# Editing a minibinder against an anti-anti-sigma factor

Target, an anti-anti-sigma factor from Gammaproteobacteria: MNSGKILAAEYDRIPVLKLVGDVRVLMSSTIDNYFHTLYSRAILDAMIVDLSETRGIDSTALGLLAKMAIQLRNRFNVKPSIISTNPDITKILKGMSFDIIFDIVEEPFAEEAEFGELNPISEPDEAIKKKVIVAHQALMTLSEENKLEFQDLVSALKNN

Starting binder, 88 residues: KKTKEELKNLFVDEIVEKVRENYRDNDDDDDDDDEEFESTLSSYVSRLKSAKNLSDFFLVLFEMLSEFFDDPSLQMKIFKKVVSELRN

The predicted pose of the binder on its target:
């Protein structure tokens, strides 16, 4: 088994979300809730997602990152950054066209930040299903390749 | 109708075997991790078998694949195969 951690910090008024270890669909409610706190801000000048300690990341988490990036551009005219120093993770990001919606930085974040672990959020399966659908719909908007990759998942979950 | 339920159980068994093969291929294994692995796997199997409809079954399947596999492409390949076979 594996365990992931979701850490958050604020460095010089810039929110930093750090994902450690294996980031799985069961962490999606916690991640999405954090992103909603960003949307409530009056001013947001930058946002950083730090994947330098990420070992694995599933497509739901990637889709929530994509959804967040789209929202930040629309609401604040901000393009967030991703720190990705593991070439395997960087390959996944670029393969899903994340360079369109994020500034991908392949060098470690050099600044010291005081990270705190986010409290886990548990939601019923119906809420998780909706998040999975919305996350993959966001990925599907980034490229035709993404649309073809994820359309069957979205269809399978929407057909009760 | 009998064949649909029997096919579901056969696919659950097949998926469990794939998950076990993937677990054996990892080298961060120890005895305490084995118990947690078996408990987590048993929980997903129970949820798959008790799912009330295909949409709920597919959600649990997706969660299970996300839990046990690191590669999103492999995860989606397995998922699509099961969807294709159960819907036909």
């Amino acid at each position: 088994m594996n365990s992931g951690k979701i850490l958050a910090a604020e460095y010089d008024r810039i929110p930093v979300l750090k994902l450690v270890g294996d980031v799985r669909v069961l962490m999606s409610s916690t991640i999405d809730n954090y992103f909603h706190t960003l949307y409530s801000r009056a001013i947001l000048d930058a946002m950083i997602v730090d994947l330098s300690e990420t070992r694995g990341i599933d497509s739901t988490a990637l889709g929530l990152l994509a959804k967040m990036a789209i929202q930040l551009r629309n609401r604040f005219n901000v393009k967030p950054s991703i720190i990705s120093t593991n070439p395997d993770i960087t390959k996944i990001l670029k393969g899903m066209s994340f360079d369109i919606i994020f500034d991908i930085v392949e060098e470690p974040f050099a600044e010291e930040a005081e990270f705190g672990e986010l409290n886990p959020i548990s939601e019923p399966d119906e809420a998780i299903k909706k998040k999975v659908i919305v996350a993959h719909q966001a990925l599907m908007t980034l490229s035709e390749e993404n649309k073809l990759e994820f359309q069957d998942l979205v269809s399978a979950l929407k057909n009760n | 109708k009998k064949t649909k339920e029997e096919l579901k159980n056969l696919f659950v068994d097949e998926i469990v075997e794939k998950v076990r093969e993937n677990y054996r291929d990892n080298d961060d294994d120890d005895d305490d991790d084995d118990e947690e692995f078996e408990s987590t796997l048993s929980s997903y199997v129970s949820r798959l078998k008790s799912a009330k409809n295909l949409s709920d079954f597919f959600l649990v399947l997706f969660e299970m694949l996300s839990e046990f596999f690191d590669d999103p492409s492999l995860q989606m390949k397995i998922f699509k195969k099961v969807v294709s076979e159960l819907r036909n």

The site includes the target's Arg24, Val25 and Asp58, plus helical stretches from Asp125 to His136 and from Glu149 to Leu157. The binder meets it mainly with helices 3 and 4. All structures and binding effects here are predictions, not measurements.

Every edit is to the binder. Each variant is made from the running best, initially the starting design.

## Asp70 to Glu, Phe79 to Met, Val83 to Ala

Do these three edits hurt predicted binding?

Result: Yes, severely. Loop residue 70 loses its salt bridge to target Arg24 despite keeping its charge. On helix 4, flexible Met79 and small Ala83 only graze the target, giving up packing against its Leu153 and Ala156. Either loss could contribute.

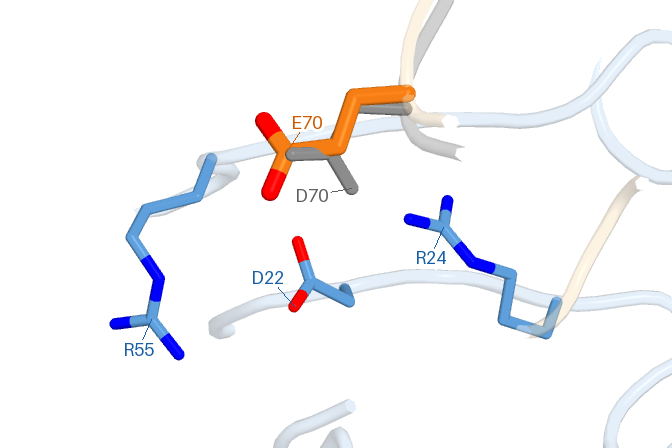
Asp70 to Glu near target Asp22, Arg24 and Arg55, with the old side chain gray, the new one orange and target residues blue. In every panel, a dashed line is a polar contact in that particular model; the text counts only contacts that most of the models share.

## Glu36 to Arg

Does the Glu36 to Arg variant show enhanced predicted affinity over the running best?

Result: No, comparable. Glu36 on helix 2 rests against target Met1, which arginine only brushes. Neither that contact nor the charge here seems important.

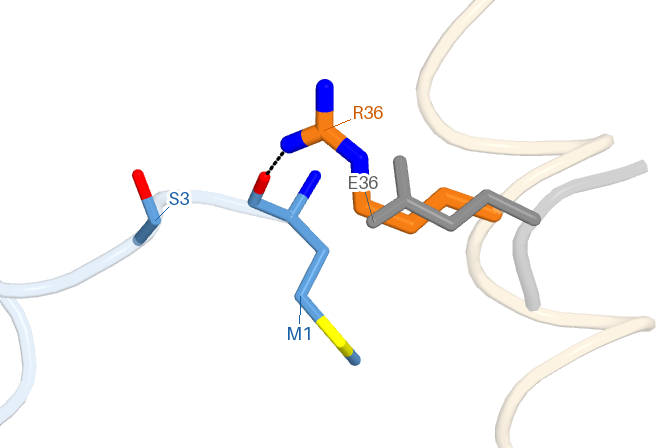
Glu36 to Arg near target Met1 and Ser3.

## Tyr23 to Leu, Phe68 to Tyr, Lys80 to Glu

Does this variant outperform the running best at modelled binding?

Result: No, it underperforms. Lys80 on helix 4 forms a salt bridge with target Glu149, whereas glutamate loses it and brings a negative charge near target Asp152. Residue 68 on helix 3 leaves target Met1, and residue 23 on helix 1 has no lasting target contact either way. Charge repulsion is a plausible contributor.

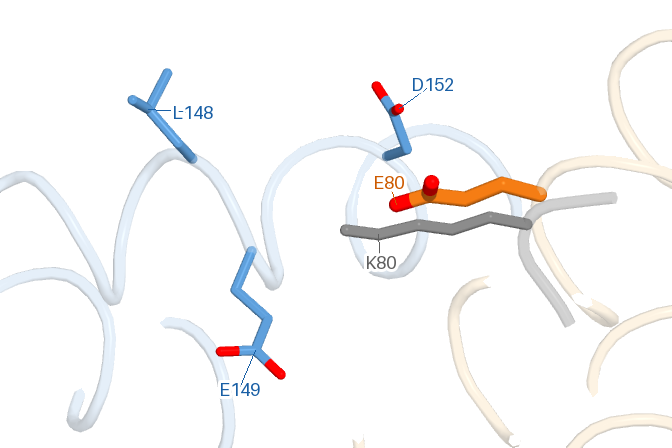
Lys80 to Glu near target Leu148, Glu149 and Asp152.

## Glu36 to Pro, Met76 to Gln, Phe79 to Leu

Are these edits predicted to hurt binding?

Result: Yes, they are. On helix 4, Gln76 hydrogen-bonds to the backbone of target Glu149 but loses methionine's contact with target Leu153. Leu79 no longer reaches target Ala156, and Pro36 loses target Met1. Thinner nonpolar packing may be responsible, though proline could also disturb helix 2.

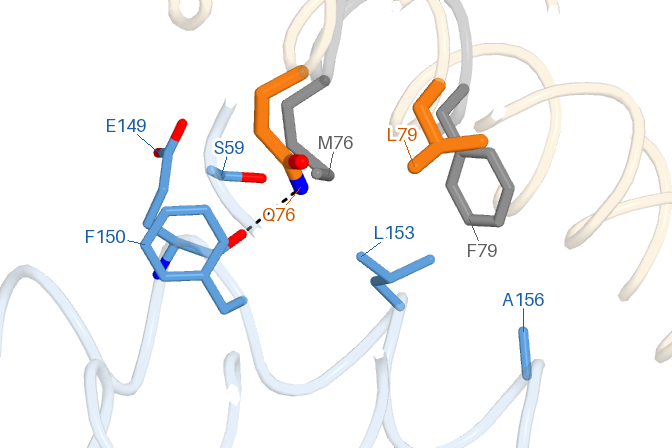
Met76 to Gln and Phe79 to Leu near target Glu149, Phe150, Leu153 and Ala156.

## Met76 to Asn

Does Met76 to Asn enhance computed affinity over the running best?

Result: No, it diminishes it. Asparagine gains hydrogen bonds to target Glu149 but, like glutamine, loses target Leu153. Polar bonds seem a poor exchange for methionine's long, nonpolar reach.

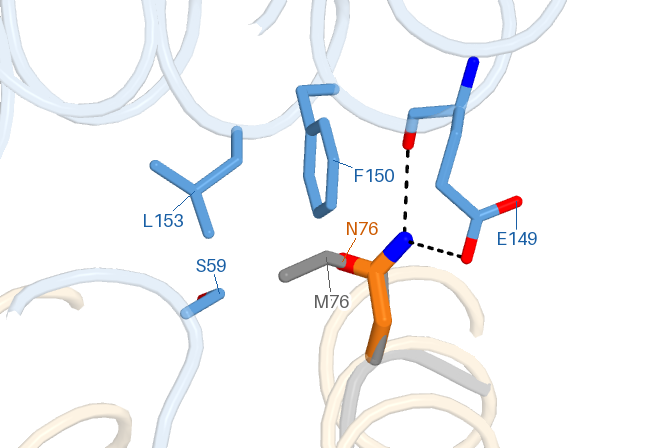
Met76 to Asn near target Glu149, Phe150 and Leu153.

## Asp56 to Asn

Does the Asp56 to Asn variant outperform the running best at predicted binding?

Result: No, they perform alike. This helix 3 residue trades its salt bridge with target Lys129 for a hydrogen bond, suggesting that a neutral polar partner suffices.

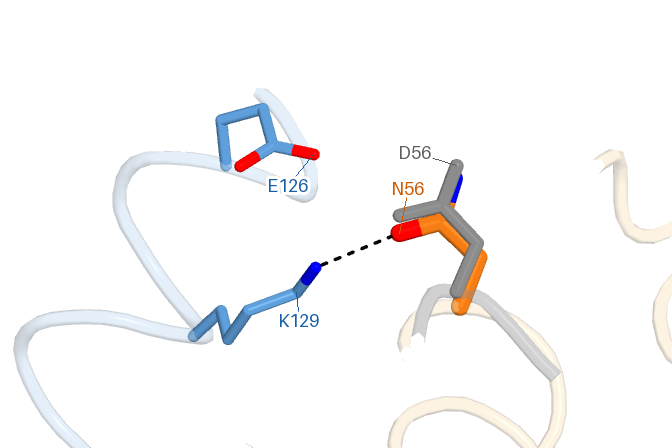
Asp56 to Asn near target Glu126 and Lys129.

## Lys80 to Glu

Does Lys80 to Glu alone hurt predicted binding?

Result: Yes, it does. The salt bridge, backbone hydrogen bond and packing with target Glu149 all disappear, and binder Met76 loses touch with that residue too. Glu80 again sits near target Asp152. This acidic patch appears to favor a positive partner.

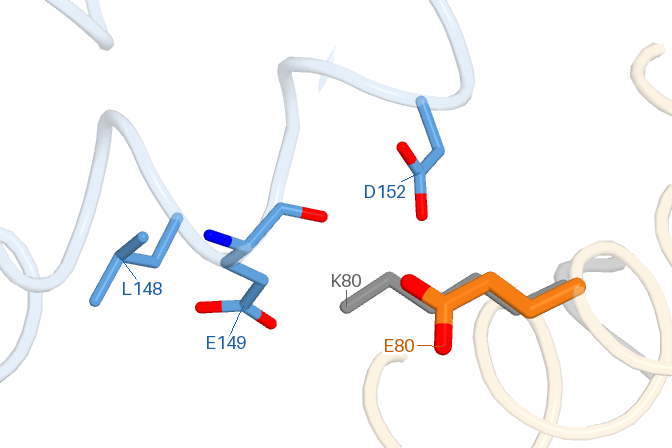
Lys80 to Glu beside target Leu148, Glu149 and Asp152.

## Arg47 to Glu, Ser66 to His, Val83 to Ile

Does this variant show enhanced modelled affinity over the running best?

Result: No, greatly diminished. Residue 47 on helix 2 loses its salt bridge to target Asp125. On helix 3, bulky His66 still touches target Asp58 but lacks serine's hydrogen bonds to target Arg24, Val25 and Asp58. Ile83 adds contact with target Asp152. Lost charge pairing and crowding at position 66 are both possible causes.

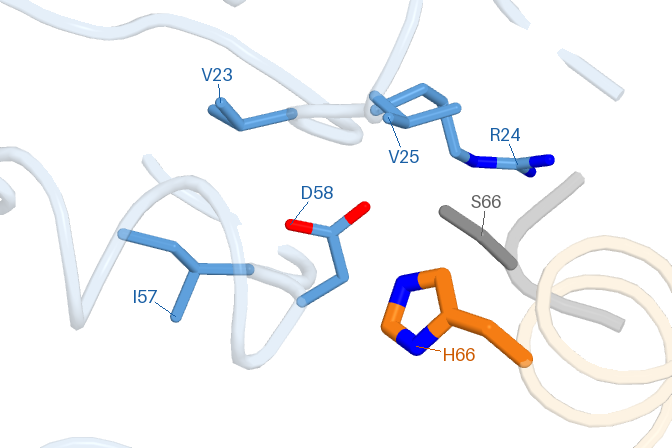
Ser66 to His near target Arg24, Val25 and Asp58.

## Phe58 to Leu, Phe68 to Met, Phe79 to Tyr

Is this variant expected to outperform the running best at binding?

Result: No, it falls far short. Leu58 on helix 3 gains contact with target Leu153 and Leu157, Met68 keeps target Met1, and Tyr79 loses target Ala156. Tyrosine's hydroxyl may suit that nonpolar patch poorly, but the contacts do not explain so large a drop.

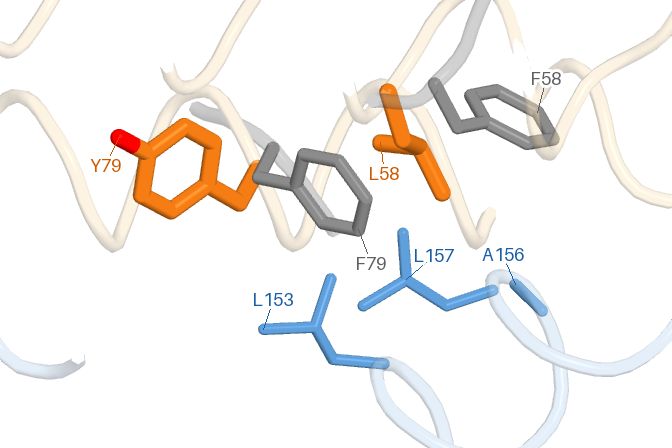
Phe58 to Leu and Phe79 to Tyr near target Leu153, Ala156 and Leu157.

## Glu36 to Asp, Ser66 to Pro, Arg87 to Ser

Do these edits hurt computed binding?

Result: Yes, they do. Pro66 keeps the backbone hydrogen bond to target Arg24 but loses the bonds to target Val25 and Asp58, and binder Arg47 loses its salt bridge. Asp36 still meets target Met1, while residue 87 on helix 4 gives up only glancing contacts. Proline may distort helix 3, though its effect is not isolated.

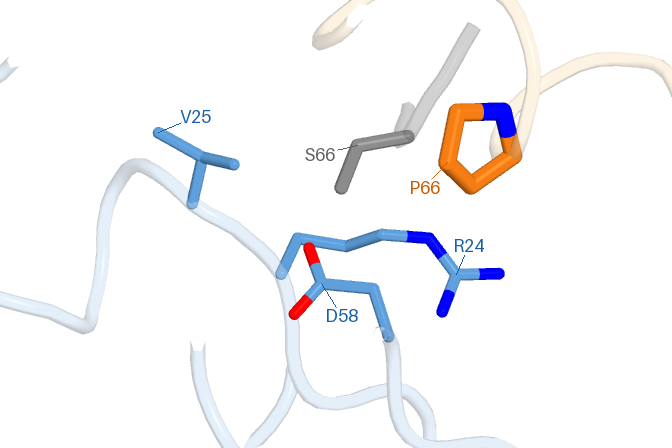
Ser66 to Pro near target Arg24, Val25 and Asp58.

## Phe62 to Tyr

Does the Phe62 to Tyr variant show enhanced predicted affinity over the running best?

Result: Yes, enhanced. This helix 3 ring lies among target Val25, Val132, His136 and Leu153. Tyrosine keeps those contacts and adds hydrogen bonds to target Ser59 and Thr60, including the latter's backbone. Its hydroxyl likely satisfies a polar edge of an otherwise largely nonpolar pocket. The edit is carried forward.

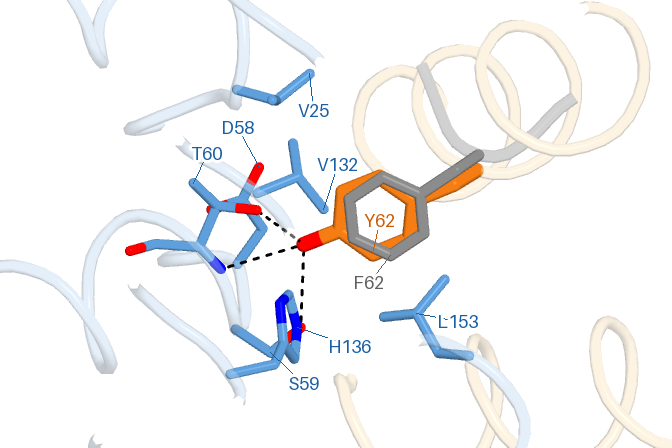
Phe62 to Tyr among target Val25, Ser59, Thr60, Val132, His136 and Leu153.

## Glu63 to Lys, Pro72 to Ile, Ser84 to Lys

Does this variant outperform the running best at modelled binding?

Result: Yes, it does. On helix 3, Lys63 replaces a like-charge encounter with target Asp125 by a salt bridge. On helix 4, Ile72 keeps target Met96 and exchanges target Ile92 for Ser59 and Phe150. Residue 84, further along that helix, makes no lasting target contact before or after. Charge matching and nonpolar packing may both help, and all three edits are carried forward.

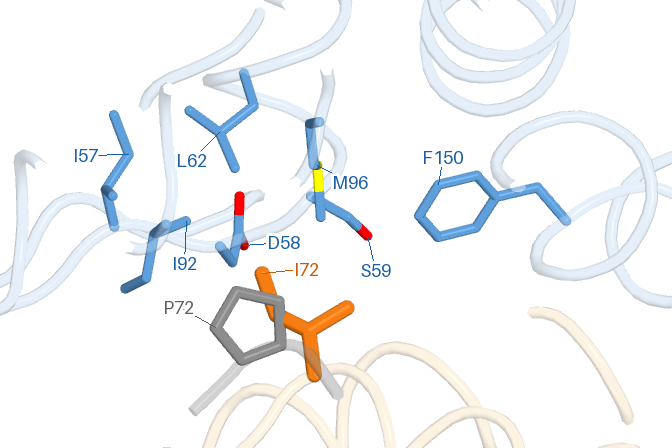
Pro72 to Ile near target Ser59, Ile92, Met96 and Phe150.

## Ser66 to Val

Does Ser66 to Val hurt predicted binding?

Result: No, it is essentially unchanged. Valine rests against target Arg24 and Asp58 where serine forms hydrogen bonds. Those bonds appear replaceable by compact packing, so shape may be the greater problem with histidine and proline. Serine stays in the running best.

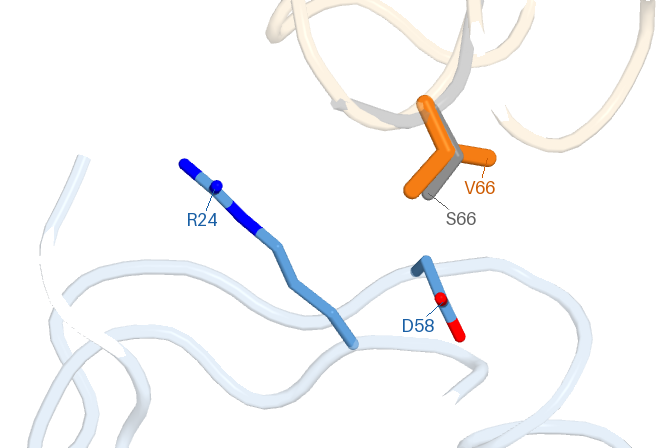
Ser66 to Val near target Arg24 and Asp58.

## Phe37 to Val, Ser66 to Val, Phe68 to Trp

Does this variant show enhanced computed affinity over the running best?

Result: No, diminished. Val66 still contacts target Arg24 and Asp58. In both the running best and this variant, residues 37 (helix 2) and 68 lack lasting target contacts. Since Val66 alone is tolerated, the other edits may disturb the binder's own packing, but the interface offers no clear explanation.

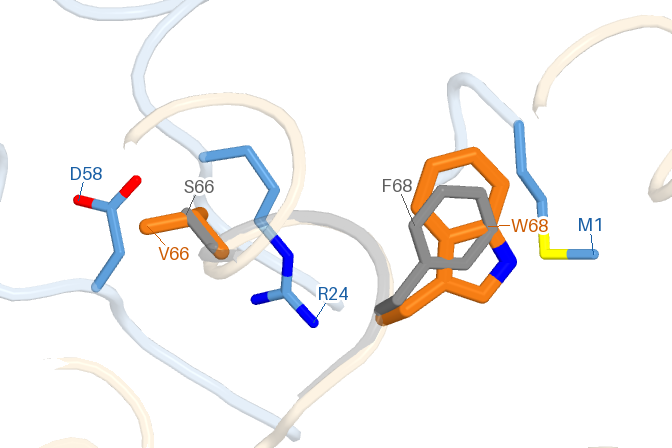
Ser66 to Val and Phe68 to Trp with target Met1, Arg24 and Asp58.

## Asp56 to Gln, Phe68 to Gln, Arg87 to Phe

Does this variant outperform the running best at predicted binding?

Result: No, it underperforms. Unlike the earlier asparagine, Gln56 fails to engage target Lys129. Phe87 cannot make the hydrogen bond that Arg87 now offers target Ser155, and binder Ser66 loses its bond to target Asp58. These polar losses may add up, while Gln68, still off the interface, could affect the fold.

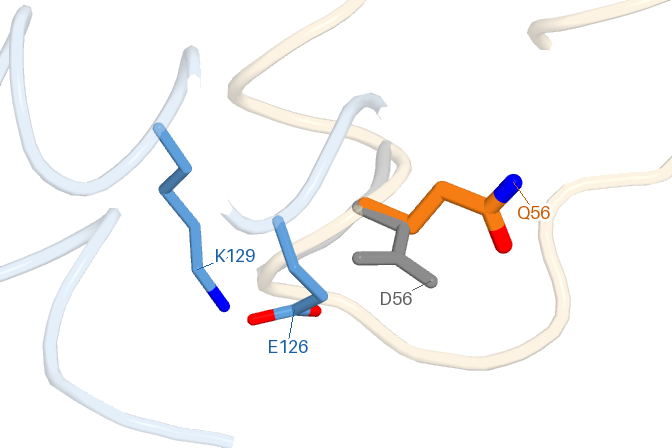
Asp56 to Gln near target Glu126 and Lys129.

## Phe79 to Trp

Does Phe79 to Trp hurt modelled binding?

Result: Yes, it does. Both rings lie against target Leu153 and Ala156, so the contacts leave the drop unexplained. The larger ring may fit less comfortably.

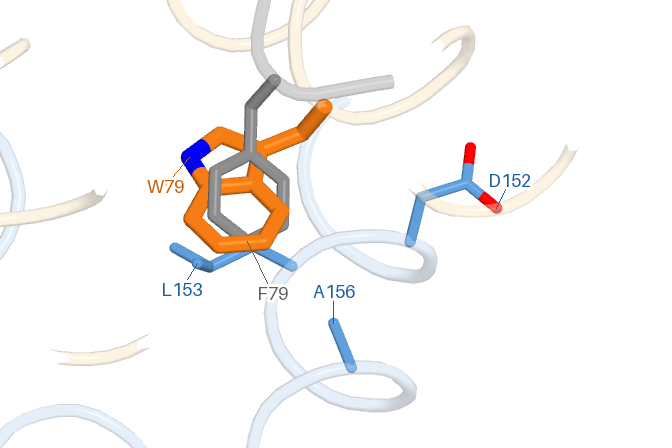
Phe79 to Trp near target Asp152, Leu153 and Ala156.

## The final design

The overall best carries Phe62 to Tyr, Glu63 to Lys, Pro72 to Ile and Ser84 to Lys. It is predicted to bind far better than the start, and its interface is modelled with confidence.

Final sequence: KKTKEELKNLFVDEIVEKVRENYRDNDDDDDDDDEEFESTLSSYVSRLKSAKNLSDFFLVLYKMLSEFFDDISLQMKIFKKVVKELRN

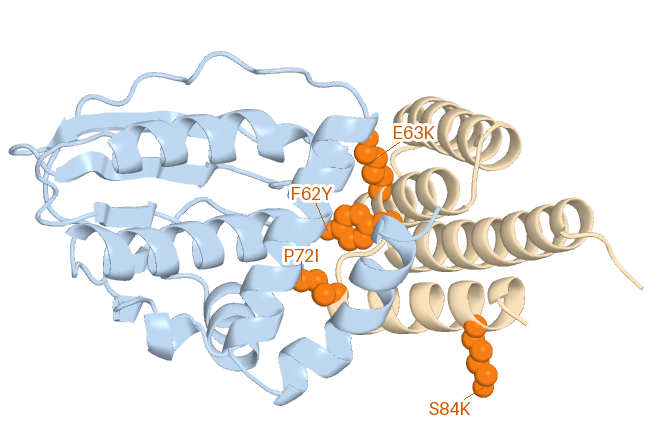
The final complex, with the target pale blue, the binder pale orange and side chains that differ from the start as orange spheres.

## What does this target want from a binder?

The predictions favor a nonpolar center built from binder helices 3 and 4. The clearest single gain is tyrosine at 62, which fills a pocket while hydrogen-bonding to target Ser59 and Thr60. Methionine at 76 and phenylalanine at 79 cover target Leu153, and isoleucine at 72, introduced alongside other edits, reaches target Met96 and Phe150.

Around that center, they favor matched charges: binder Lys80 near target Glu149 and Asp152 and, on evidence from combined edits only, binder Arg47 and Lys63 at target Asp125 and binder Asp70 at target Arg24. Binder position 56 accepts aspartate or asparagine, and position 66 accepts compact serine or valine.

They disfavor an acid at 80, a short polar side chain at 76 and tryptophan at 79. Other replacements of Phe79 or Phe68, and histidine or proline at 66, also merit caution, although these appear only in combinations.